Designing a minibinder against a Mycobacterium avium complex glycosyltransferase domain

The starting design is a 92-residue minibinder that lays a strand and a helix against its target, a glycosyltransferase 2-like domain-containing protein from Mycobacterium avium complex.

Target sequence: MTAPAPRLPDGFAVQVDRRVRVLGDGSALLGGSPTRLLKLAPAAQDLLCDGRLKVRDDVSAQLARTLLDATVAHPRPAGGPSHHDVTVVIPVRDNLSGVRRLVSSLRGLRVVVVDDGSFPPIEPEDFVGAHCDIEVLRHHRSKGPAAARNTGLAACRTDFVAFLDSDVAPRRGWLEALLGHFCDPTVGAGRAAHRRPVAQRERGGPLRGGALLARPR

Starting design: DDFDYPPLVVTFDLPMRIERRPGEPPARVNVVLRVPPALYDGPELVFDERGPSRDVPPRLRRIAADVVRLLREALGLPPDARVTVRLVPAPR

Co-folded model of the target and the binder:
Amino acid sequence: MTAPAPRLPDGFAVQVDRRVRVLGDGSALLGGSPTRLLKLAPAAQDLLCDGRLKVRDDVSAQLARTLLDATVAHPRPAGGPSHHDVTVVIPVRDNLSGVRRLVSSLRGLRVVVVDDGSFPPIEPEDFVGAHCDIEVLRHHRSKGPAAARNTGLAACRTDFVAFLDSDVAPRRGWLEALLGHFCDPTVGAGRAAHRRPVAQRERGGPLRGGALLARPR
Amino acid sequence: DDFDYPPLVVTFDLPMRIERRPGEPPARVNVVLRVPPALYDGPELVFDERGPSRDVPPRLRRIAADVVRLLREALGLPPDARVTVRLVPAPR
């Protein structure tokens, strides 16, 4: 039984490798092994969103295969983690203004705020108008940040947990960057889908301020 | 248009050697651009930003000029650096 190479199925996704240089405001990619320059037509540029491409028709399937063959992108399994698979846990003590500012940047996310003995107590009413799903848990007295993170983790039902300190200012795309470690099947990066936390200590980056992404299971 | 149509992407193999004196920024960059054979299957052509490139068909001149612009961006080349592109057919 001999068949031509089938096109990539609908729902198959690829991610441009993080080491690839994006040039000309997205009109070209430089990278791969061996090094290649890919000039992208406007239609191809439109199909890529933050270096991601999901196959939905013959055109997107052709682009995905070309990116894979050039080794400038790698497969991202269909249904790989998205922001819907993540709960953000925010331990906080005596920093209501900080946690309110942080929550305002977490639109559409599930958030667990763990109030580790703040005075006055942090209440769910403090987050009226937030555009995310918020739960507030409380320690009557402070038990420290590790205990607060564990309290929040125990309340999470999603496959992934991101820990953010209350004074962090995440940059746009921070979650997608963290999730890339868990979806990347390339050599070395494919191991990032294992069940271990990713710790980042960069200033001014999307992962700044002790952010950790963990798979609780 | 001479690209393999419909072109979503044109892929160029781009082995680069950057020639520079130690401790100085590059003054001259020589690039080999391996062109898909469907686009060009003739002898090596040379494109130079500052010189006449009359032997280079107009479409390939546009491509080479775009490649130079993109390489200047990627490498942070100073304005006085000179980039030469040798266009050769890629192996099949």
């Amino acid at each position: 039984m001999t068949a031509p190479a089938p096109r990539l199925p609908d729902g198959f996704a690829v991610q441009v490798d993080r080491r690839v240089r994006v040039l000309g405001d997205g009109s070209a990619l430089l990278g791969g092994s061996p090094t290649r320059l890919l000039k992208l037509a406007p239609a191809a540029q439109d199909l890529l969103c933050d270096g991601r491409l999901k196959v939905r028709d013959d055109v997107s399937a052709q682009l995905a295969r070309t990116l894979l063959d050039a080794t400038v992108a790698h497969p991202r399994p269909a249904g790989g983690p998205s922001h819907h698979d993540v709960t953000v846990v925010i331990p906080v003590r005596d920093n209501l203004s900080g946690v309110r500012r942080l929550v305002s940047s977490l639109r559409g996310l599930r958030v667990v705020v763990v109030d580790d003995g703040s005075f006055p107590p942090i209440e769910p009413e403090d987050f009226v108008g937030a555009h995310c799903d918020i739960e507030v848990l409380r320690h009557h007295r402070s038990k420290g940040p590790a205990a607060a993170r564990n309290t929040g983790l125990a309340a999470c039902r999603t496959d992934f947990v991101a820990f953010l300190d209350s004074d962090v200012a995440p940059r746009r795309g921070w979650l997608e960057a963290l999730l890339g470690h868990f979806c990347d099947p390339t050599v070395g990066a494919g191991r990032a889908a294992h069940r271990r936390p990713v710790a980042q200590r960069e200033r001014g980056g999307p992962l700044r301020g002790g952010a950790l992404l963990a798979r609780p299971r | 248009d001479d690209f393999d149509y419909p072109p979503l992407v044109v892929t160029f193999d781009l082995p680069m050697r950057i020639e520079r004196r130690p401790g100085e920024p590059p003054a001259r960059v020589n690039v080999v651009l391996r062109v898909p054979p469907a686009l060009y299957d003739g002898p090596e052509l040379v494109f130079d930003e500052r010189g006449p490139s009359r032997d280079v068909p107009p479409r390939l001149r546009r491509i080479a000029a775009d490649v130079v612009r993109l390489l200047r961006e990627a490498l942070g080349l100073p304005p006085d650096a000179r980039v030469t592109v040798r266009l050769v057919p890629a192996p099949r």

Binder residues L8, V10, F12 and L14 form backbone hydrogen bonds with target A41, K39, L37 and T35, respectively, while the binder's helix lies against target L23, A28 and L37. Salt bridges join binder D13 to target R36 and binder D66 to target K39. All structures and outcomes here are computed rather than measured, with each predicted complex judged at its interface.

Each round alters the parent, meaning the best design so far.

Round 1. What follows from E to I at position 73 with A to F at position 74? Both original helix residues touch target L23. E73 also hydrogen-bonds to the backbone of target G24, and the backbone of A74 to target R21.

Prediction: The modelled interaction gets much weaker, and the binder has no reliable placement. A lost hydrogen bond or crowding by the new ring could be responsible. Neither substitution is kept.

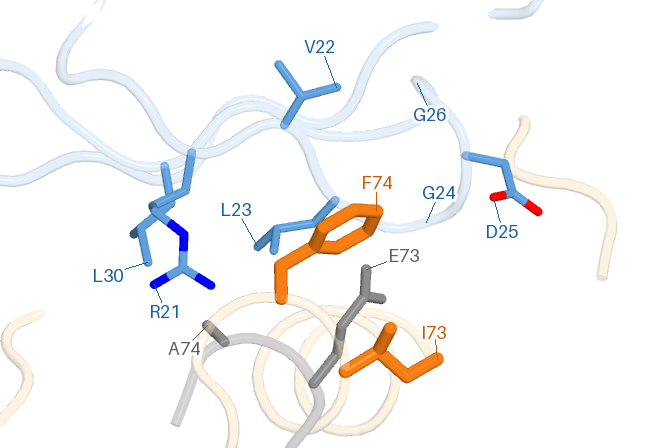
E to I at position 73 and A to F at position 74 near target R21, L23 and G24, with old side chains gray, new ones orange and target residues blue. The close-ups each come from a single predicted structure, whose polar contacts are dashed; the description keeps to bonds found in a majority of the models.

Round 2. What about F to I at position 12 with R to K at position 69? On the strand, F12 rests against target L37 and K39, while the helix's R69 only grazes target G24.

Prediction: Predicted affinity falls sharply, leaving no trustworthy pose. Losing the broad aromatic surface seems the likelier cause, though neither change is tested alone.

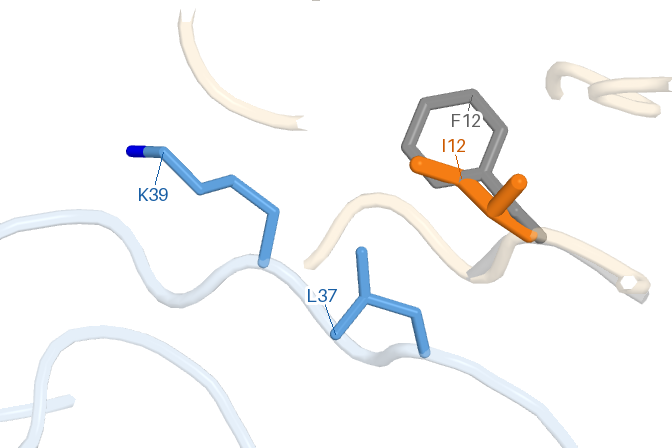
F to I at position 12, beside target L37 and K39.

Round 3. How does the binder fare with L to M at position 8 and T to Q at position 11? The loop residue L8 meets target A44, V59 and L63, and the strand residue T11 meets target R36 and L38.

Prediction: The modelled interaction gets weaker. M8 keeps its backbone bond but trades target L63 for A43, and Q11 loses target L38. The longer, more flexible side chains may fit less snugly.

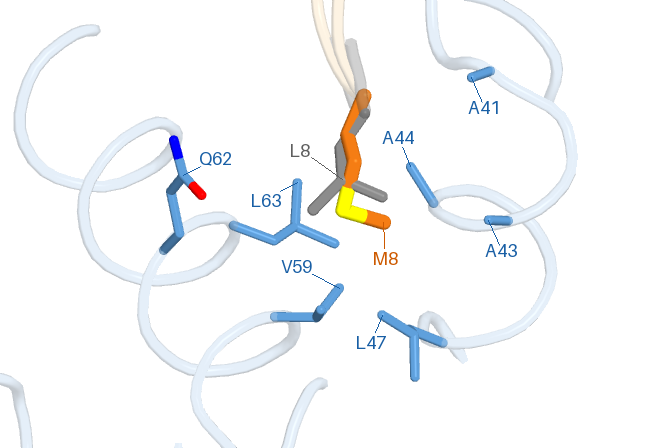
L to M at position 8, among target A43, A44, V59 and L63.

Round 4. What comes of T to I at position 11 with E to M at position 73? T11 lies against target R36 and L38, and E73 engages target L23 and G24.

Prediction: Predicted affinity falls. I11 keeps the same neighbours, but M73 merely brushes target R21 and G24. This points tentatively to position 73, where methionine cannot reproduce glutamate's hydrogen bond.

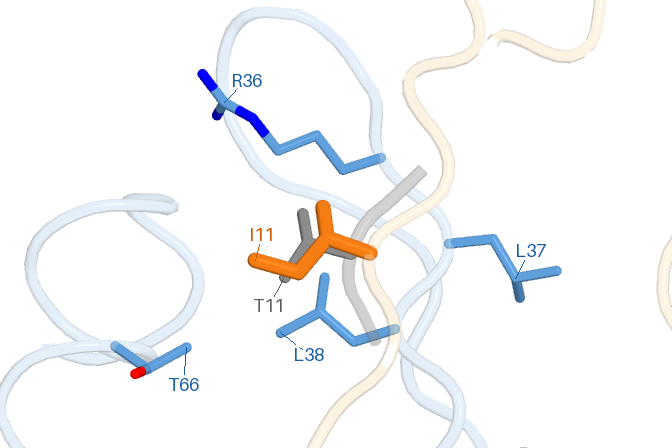
T to I at position 11, beside target R36 and L38.

Round 5. What does L to E at position 8 do alone? The leucine sits against a nonpolar patch formed by the target's helical residues A44, V59 and L63.

Prediction: The modelled interaction weakens. E8 only skims target K39, and the backbone bonds from binder position 8 to target A41 and from binder L14 to target T35 disappear. A charge is probably costly to bury here, which may loosen the strand pairing.

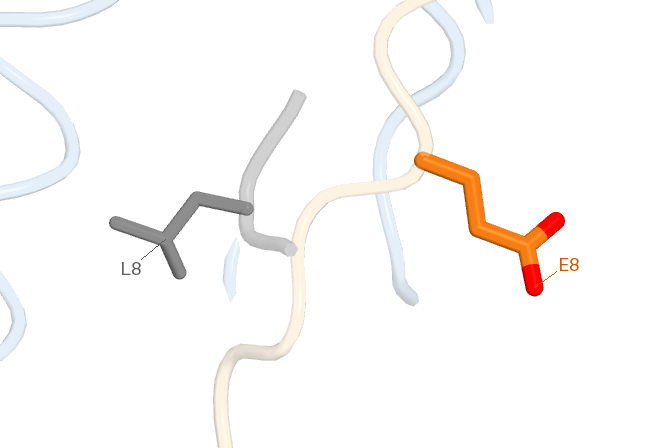
L to E at position 8 of the binder.

Round 6. And L to A at position 8? This leaves just a methyl group where leucine reaches target A44, V59 and L63.

Prediction: Predicted affinity falls, with no dependable pose to inspect. Alanine is presumably too short to cover the patch.

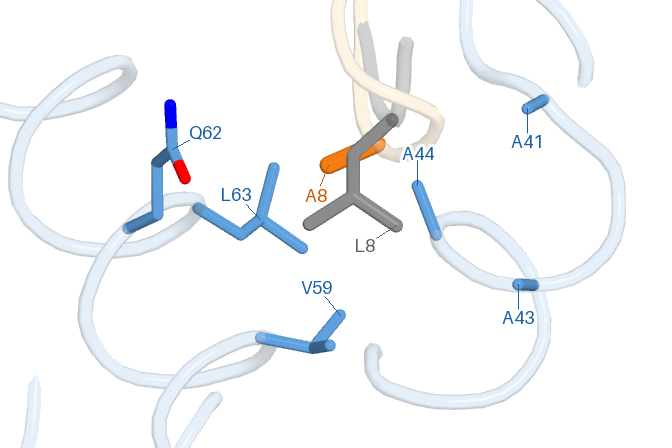
L to A at position 8, with target A44, V59 and L63.

Round 7. What happens with L to T at position 8 and V to T at position 67? L8 covers the same target patch, and the helix's V67 touches target L37.

Prediction: The result is a weaker modelled interaction. T8 keeps its backbone bond but packs only against target L63. T67 still touches target L37, while binder F12 no longer packs there. Added polarity may suit either nonpolar site poorly.

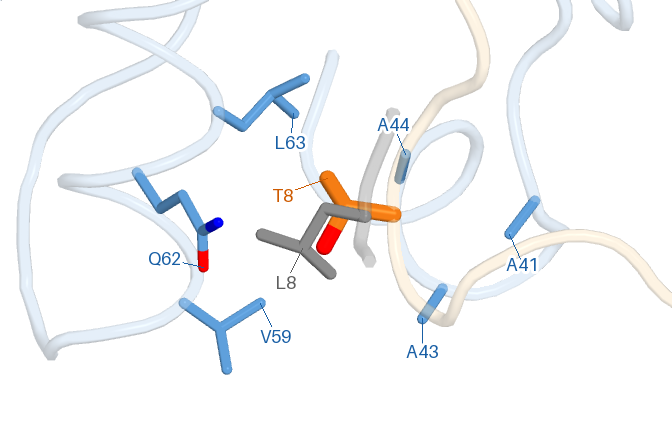
L to T at position 8, near target A41, V59 and L63.

Round 8. How does L to V at position 8 compare? The side chain facing target A44, V59 and L63 stays nonpolar but loses a carbon.

Prediction: Predicted affinity falls. V8 makes only glancing contact with target K39, A41, A44 and V59, and the backbone bond is gone. Reach and shape appear to matter as well as nonpolar character.

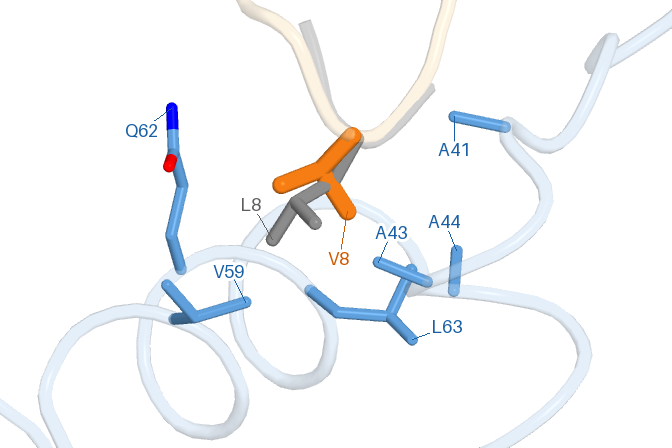
L to V at position 8, near target A41, A44 and V59.

Round 9. What is the effect of E to L at position 73? The glutamate leans on target L23 and hydrogen-bonds to the backbone of target G24.

Prediction: The modelled interaction gets far weaker, and the binder cannot be placed with confidence. Leucine's side chain cannot accept a hydrogen bond, which suggests that glutamate's polar tip helps position the helix.

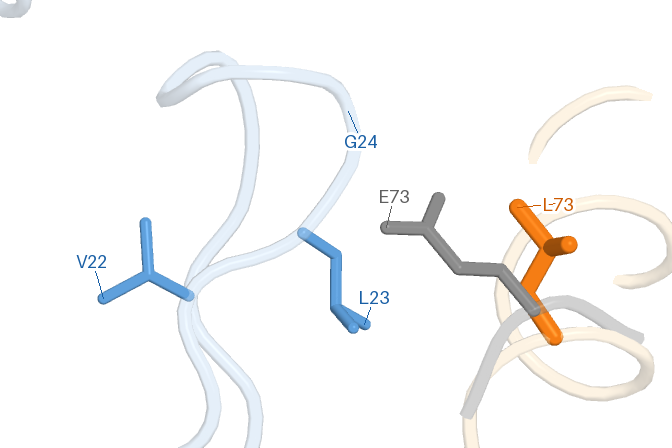
E to L at position 73, beside target V22, L23 and G24.

Round 10. What about P to T at position 15? This strand residue makes no consistent contact with the target.

Prediction: Predicted affinity rises greatly, and this variant becomes the parent. T15 makes no consistent contact either, so direct contacts do not explain the gain. Proline restricts the backbone and lacks an amide hydrogen, so replacing it may let the strand form more regularly. In this parent, binder Y5 touches target K39, and binder L70 touches target L37.

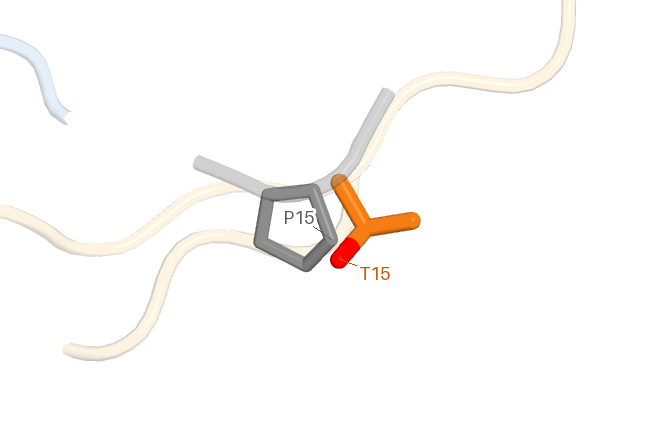
P to T at position 15 of the binder.

Round 11. How does the parent, now carrying T15, respond to A to R at position 74? The alanine touches target L23, and its backbone hydrogen-bonds to target R21.

Prediction: The modelled interaction becomes much weaker. R74 puts a positive charge near target R21, and repulsion is a likely cause. The binder shifts, with its L70 exchanging target A28 for L30 and its I63 meeting target K39 as its Y5 leaves.

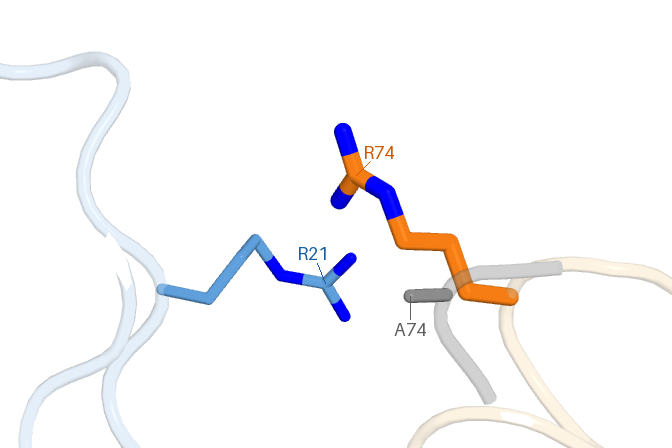
A to R at position 74, with target R21.

Round 12. What results from T to V at position 11 with L to D at position 70? T11 contacts target R36 and L38, while the helix's L70 nestles among target L23, A28 and L37.

Prediction: Predicted affinity falls. V11 keeps threonine's partners. D70 still touches target L23 and gains a salt bridge to target K39, but loses A28 and L37. The ion pair probably cannot repay the lost nonpolar packing.

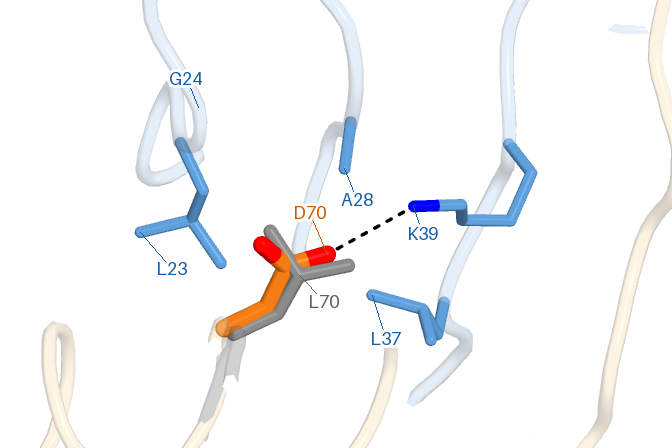
L to D at position 70, among target L23, A28, L37 and K39.

Round 13. What does D to S at position 1 bring? This terminal loop residue has no lasting contact with the target.

Prediction: Predicted affinity is essentially unchanged, and the parent keeps D1. Serine also finds no steady partner, as expected for a position outside the interface.

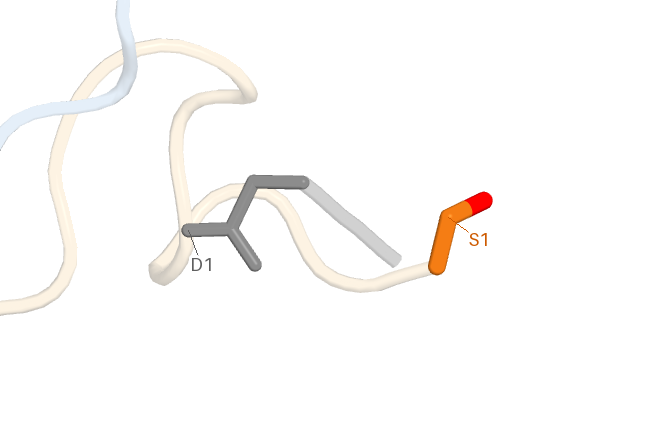
D to S at position 1 of the binder.

Round 14. What happens with L to D at position 70 by itself? Again, the leucine starts out against target L23, A28 and L37.

Prediction: The modelled interaction gets far weaker. D70 again keeps target L23 and bridges to K39 while losing A28 and L37, and binder Y5 leaves target K39. Aspartate alone is thus enough to do harm. The milder loss in round 12 hints that V11 compensates somewhat, though it is never tried alone.

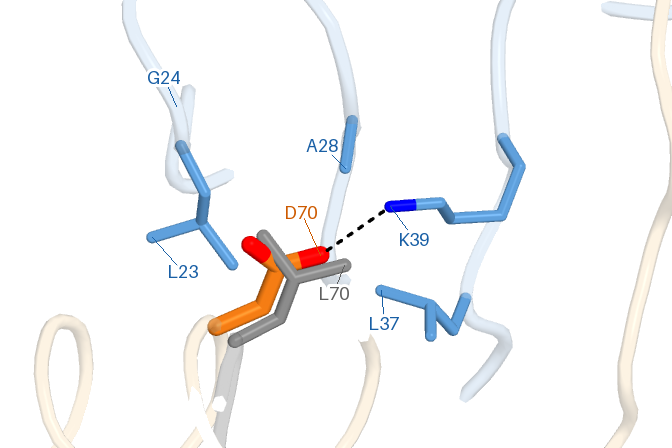
L to D at position 70, with target L23, A28, L37 and K39.

Round 15. How does E to F at position 73 play out? An aromatic ring replaces the glutamate that touches target L23 and bonds to target G24.

Prediction: Predicted affinity falls steeply. F73 finds no stable contact and the binder moves, separating its Y5 from target K39 and its L70 from target A28. As with leucine, nonpolar bulk seems unable to replace the hydrogen bond.

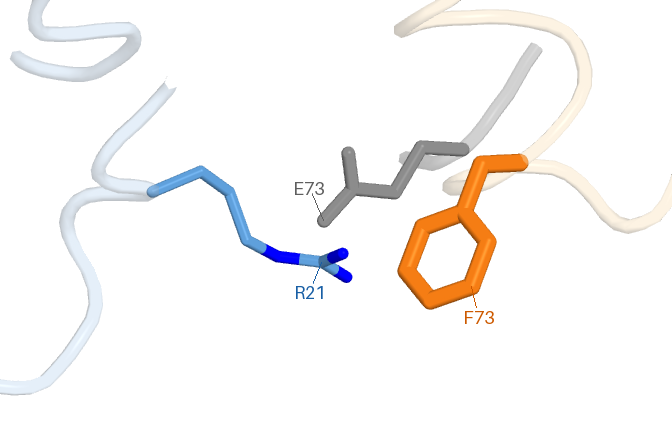
E to F at position 73, with target R21.

Round 16. What follows from T to N at position 11 with F to V at position 12? T11 touches target R36 and L38. In this parent, F12 rests on target K39 and pairs its backbone with target L37.

Prediction: A much weaker modelled interaction results. N11 loses target R36, and V12 keeps its backbone bond but loses target K39, although binder L14 gains contact with target L37. Together with round 2, this suggests a need for the ring at position 12, without isolating it.

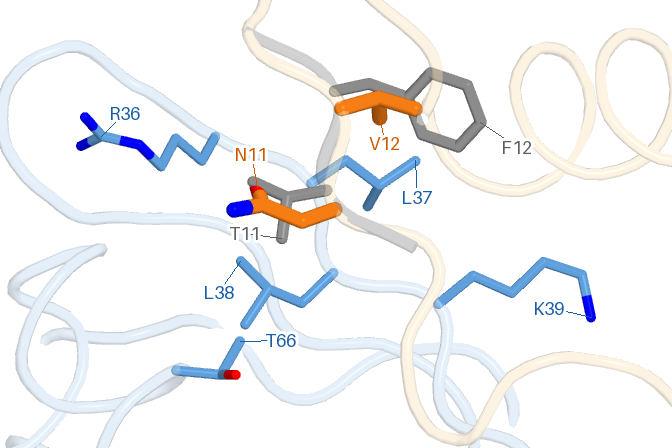
T to N at position 11 and F to V at position 12, along target R36, L37, L38 and K39.

Round 17. What comes of Y to R at position 5 with L to F at position 8? In the parent's loop, Y5 touches target K39, and L8 touches target A43, A44, V59 and L63.

Prediction: The modelled interaction gets stronger, and both substitutions are kept. R5 has no steady partner, while F8 retains the backbone bond to target A41 and lies against target A43 and V59. The pose shifts, bringing binder F3 onto target K39, L40 and A41. Binder V9 leaves target T66, and binder R69 is no longer close to the like-charged target K39. New packing and reduced repulsion may explain the gain, but neither substitution can be credited alone.

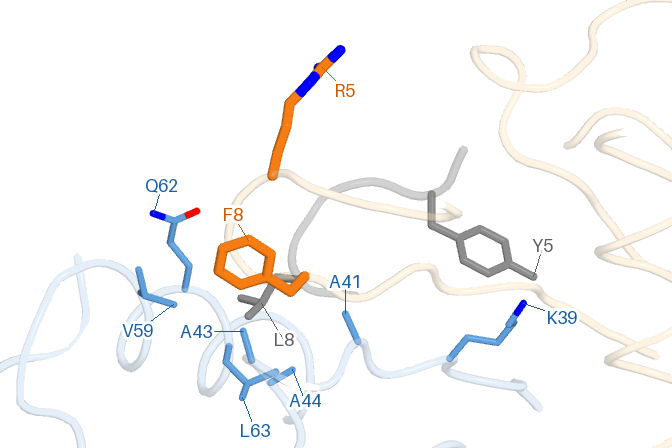
Y to R at position 5 and L to F at position 8, with target K39, A41, A43 and V59.

The best design overall is the round 17 variant, which carries R5, F8 and T15. Its interface is confidently modelled, and its predicted affinity is far above that of the start.

Final design: DDFDRPPFVVTFDLTMRIERRPGEPPARVNVVLRVPPALYDGPELVFDERGPSRDVPPRLRRIAADVVRLLREALGLPPDARVTVRLVPAPR

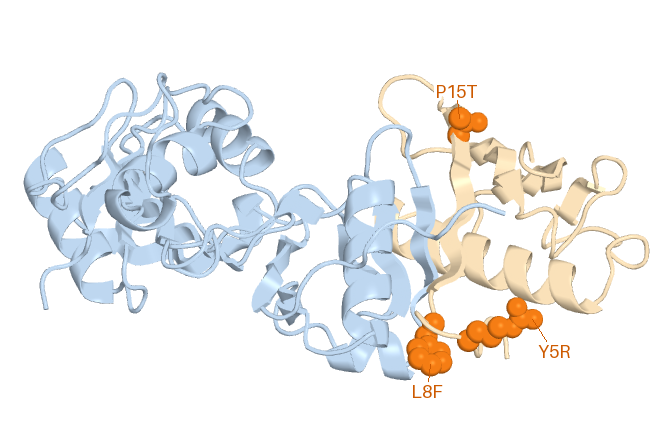
The whole final complex, with the target pale blue, the binder pale orange and the side chains that differ from the start as orange spheres.

The predictions favor a binder whose positions 8, 10, 12 and 14 pair with the target backbone from A41 to T35, with threonine rather than proline at position 15. Position 8 does best with a large nonpolar side chain, either leucine or, alongside R5, phenylalanine. Small, polar or charged residues there fare worse, as does methionine paired with Q11. The best design also keeps T11 against target R36 and L38, rests the rings of F3 and F12 on target K39, and retains the salt bridges from D13 and D66, whose importance is untested.

On the binder's helix, the predictions favor leucine at position 70 for target L23, A28 and L37, glutamate at position 73 for the backbone of target G24, and a small alanine at position 74. They argue against trading the packing at position 70 for a salt bridge, making position 73 nonpolar, or placing a positive charge beside target R21.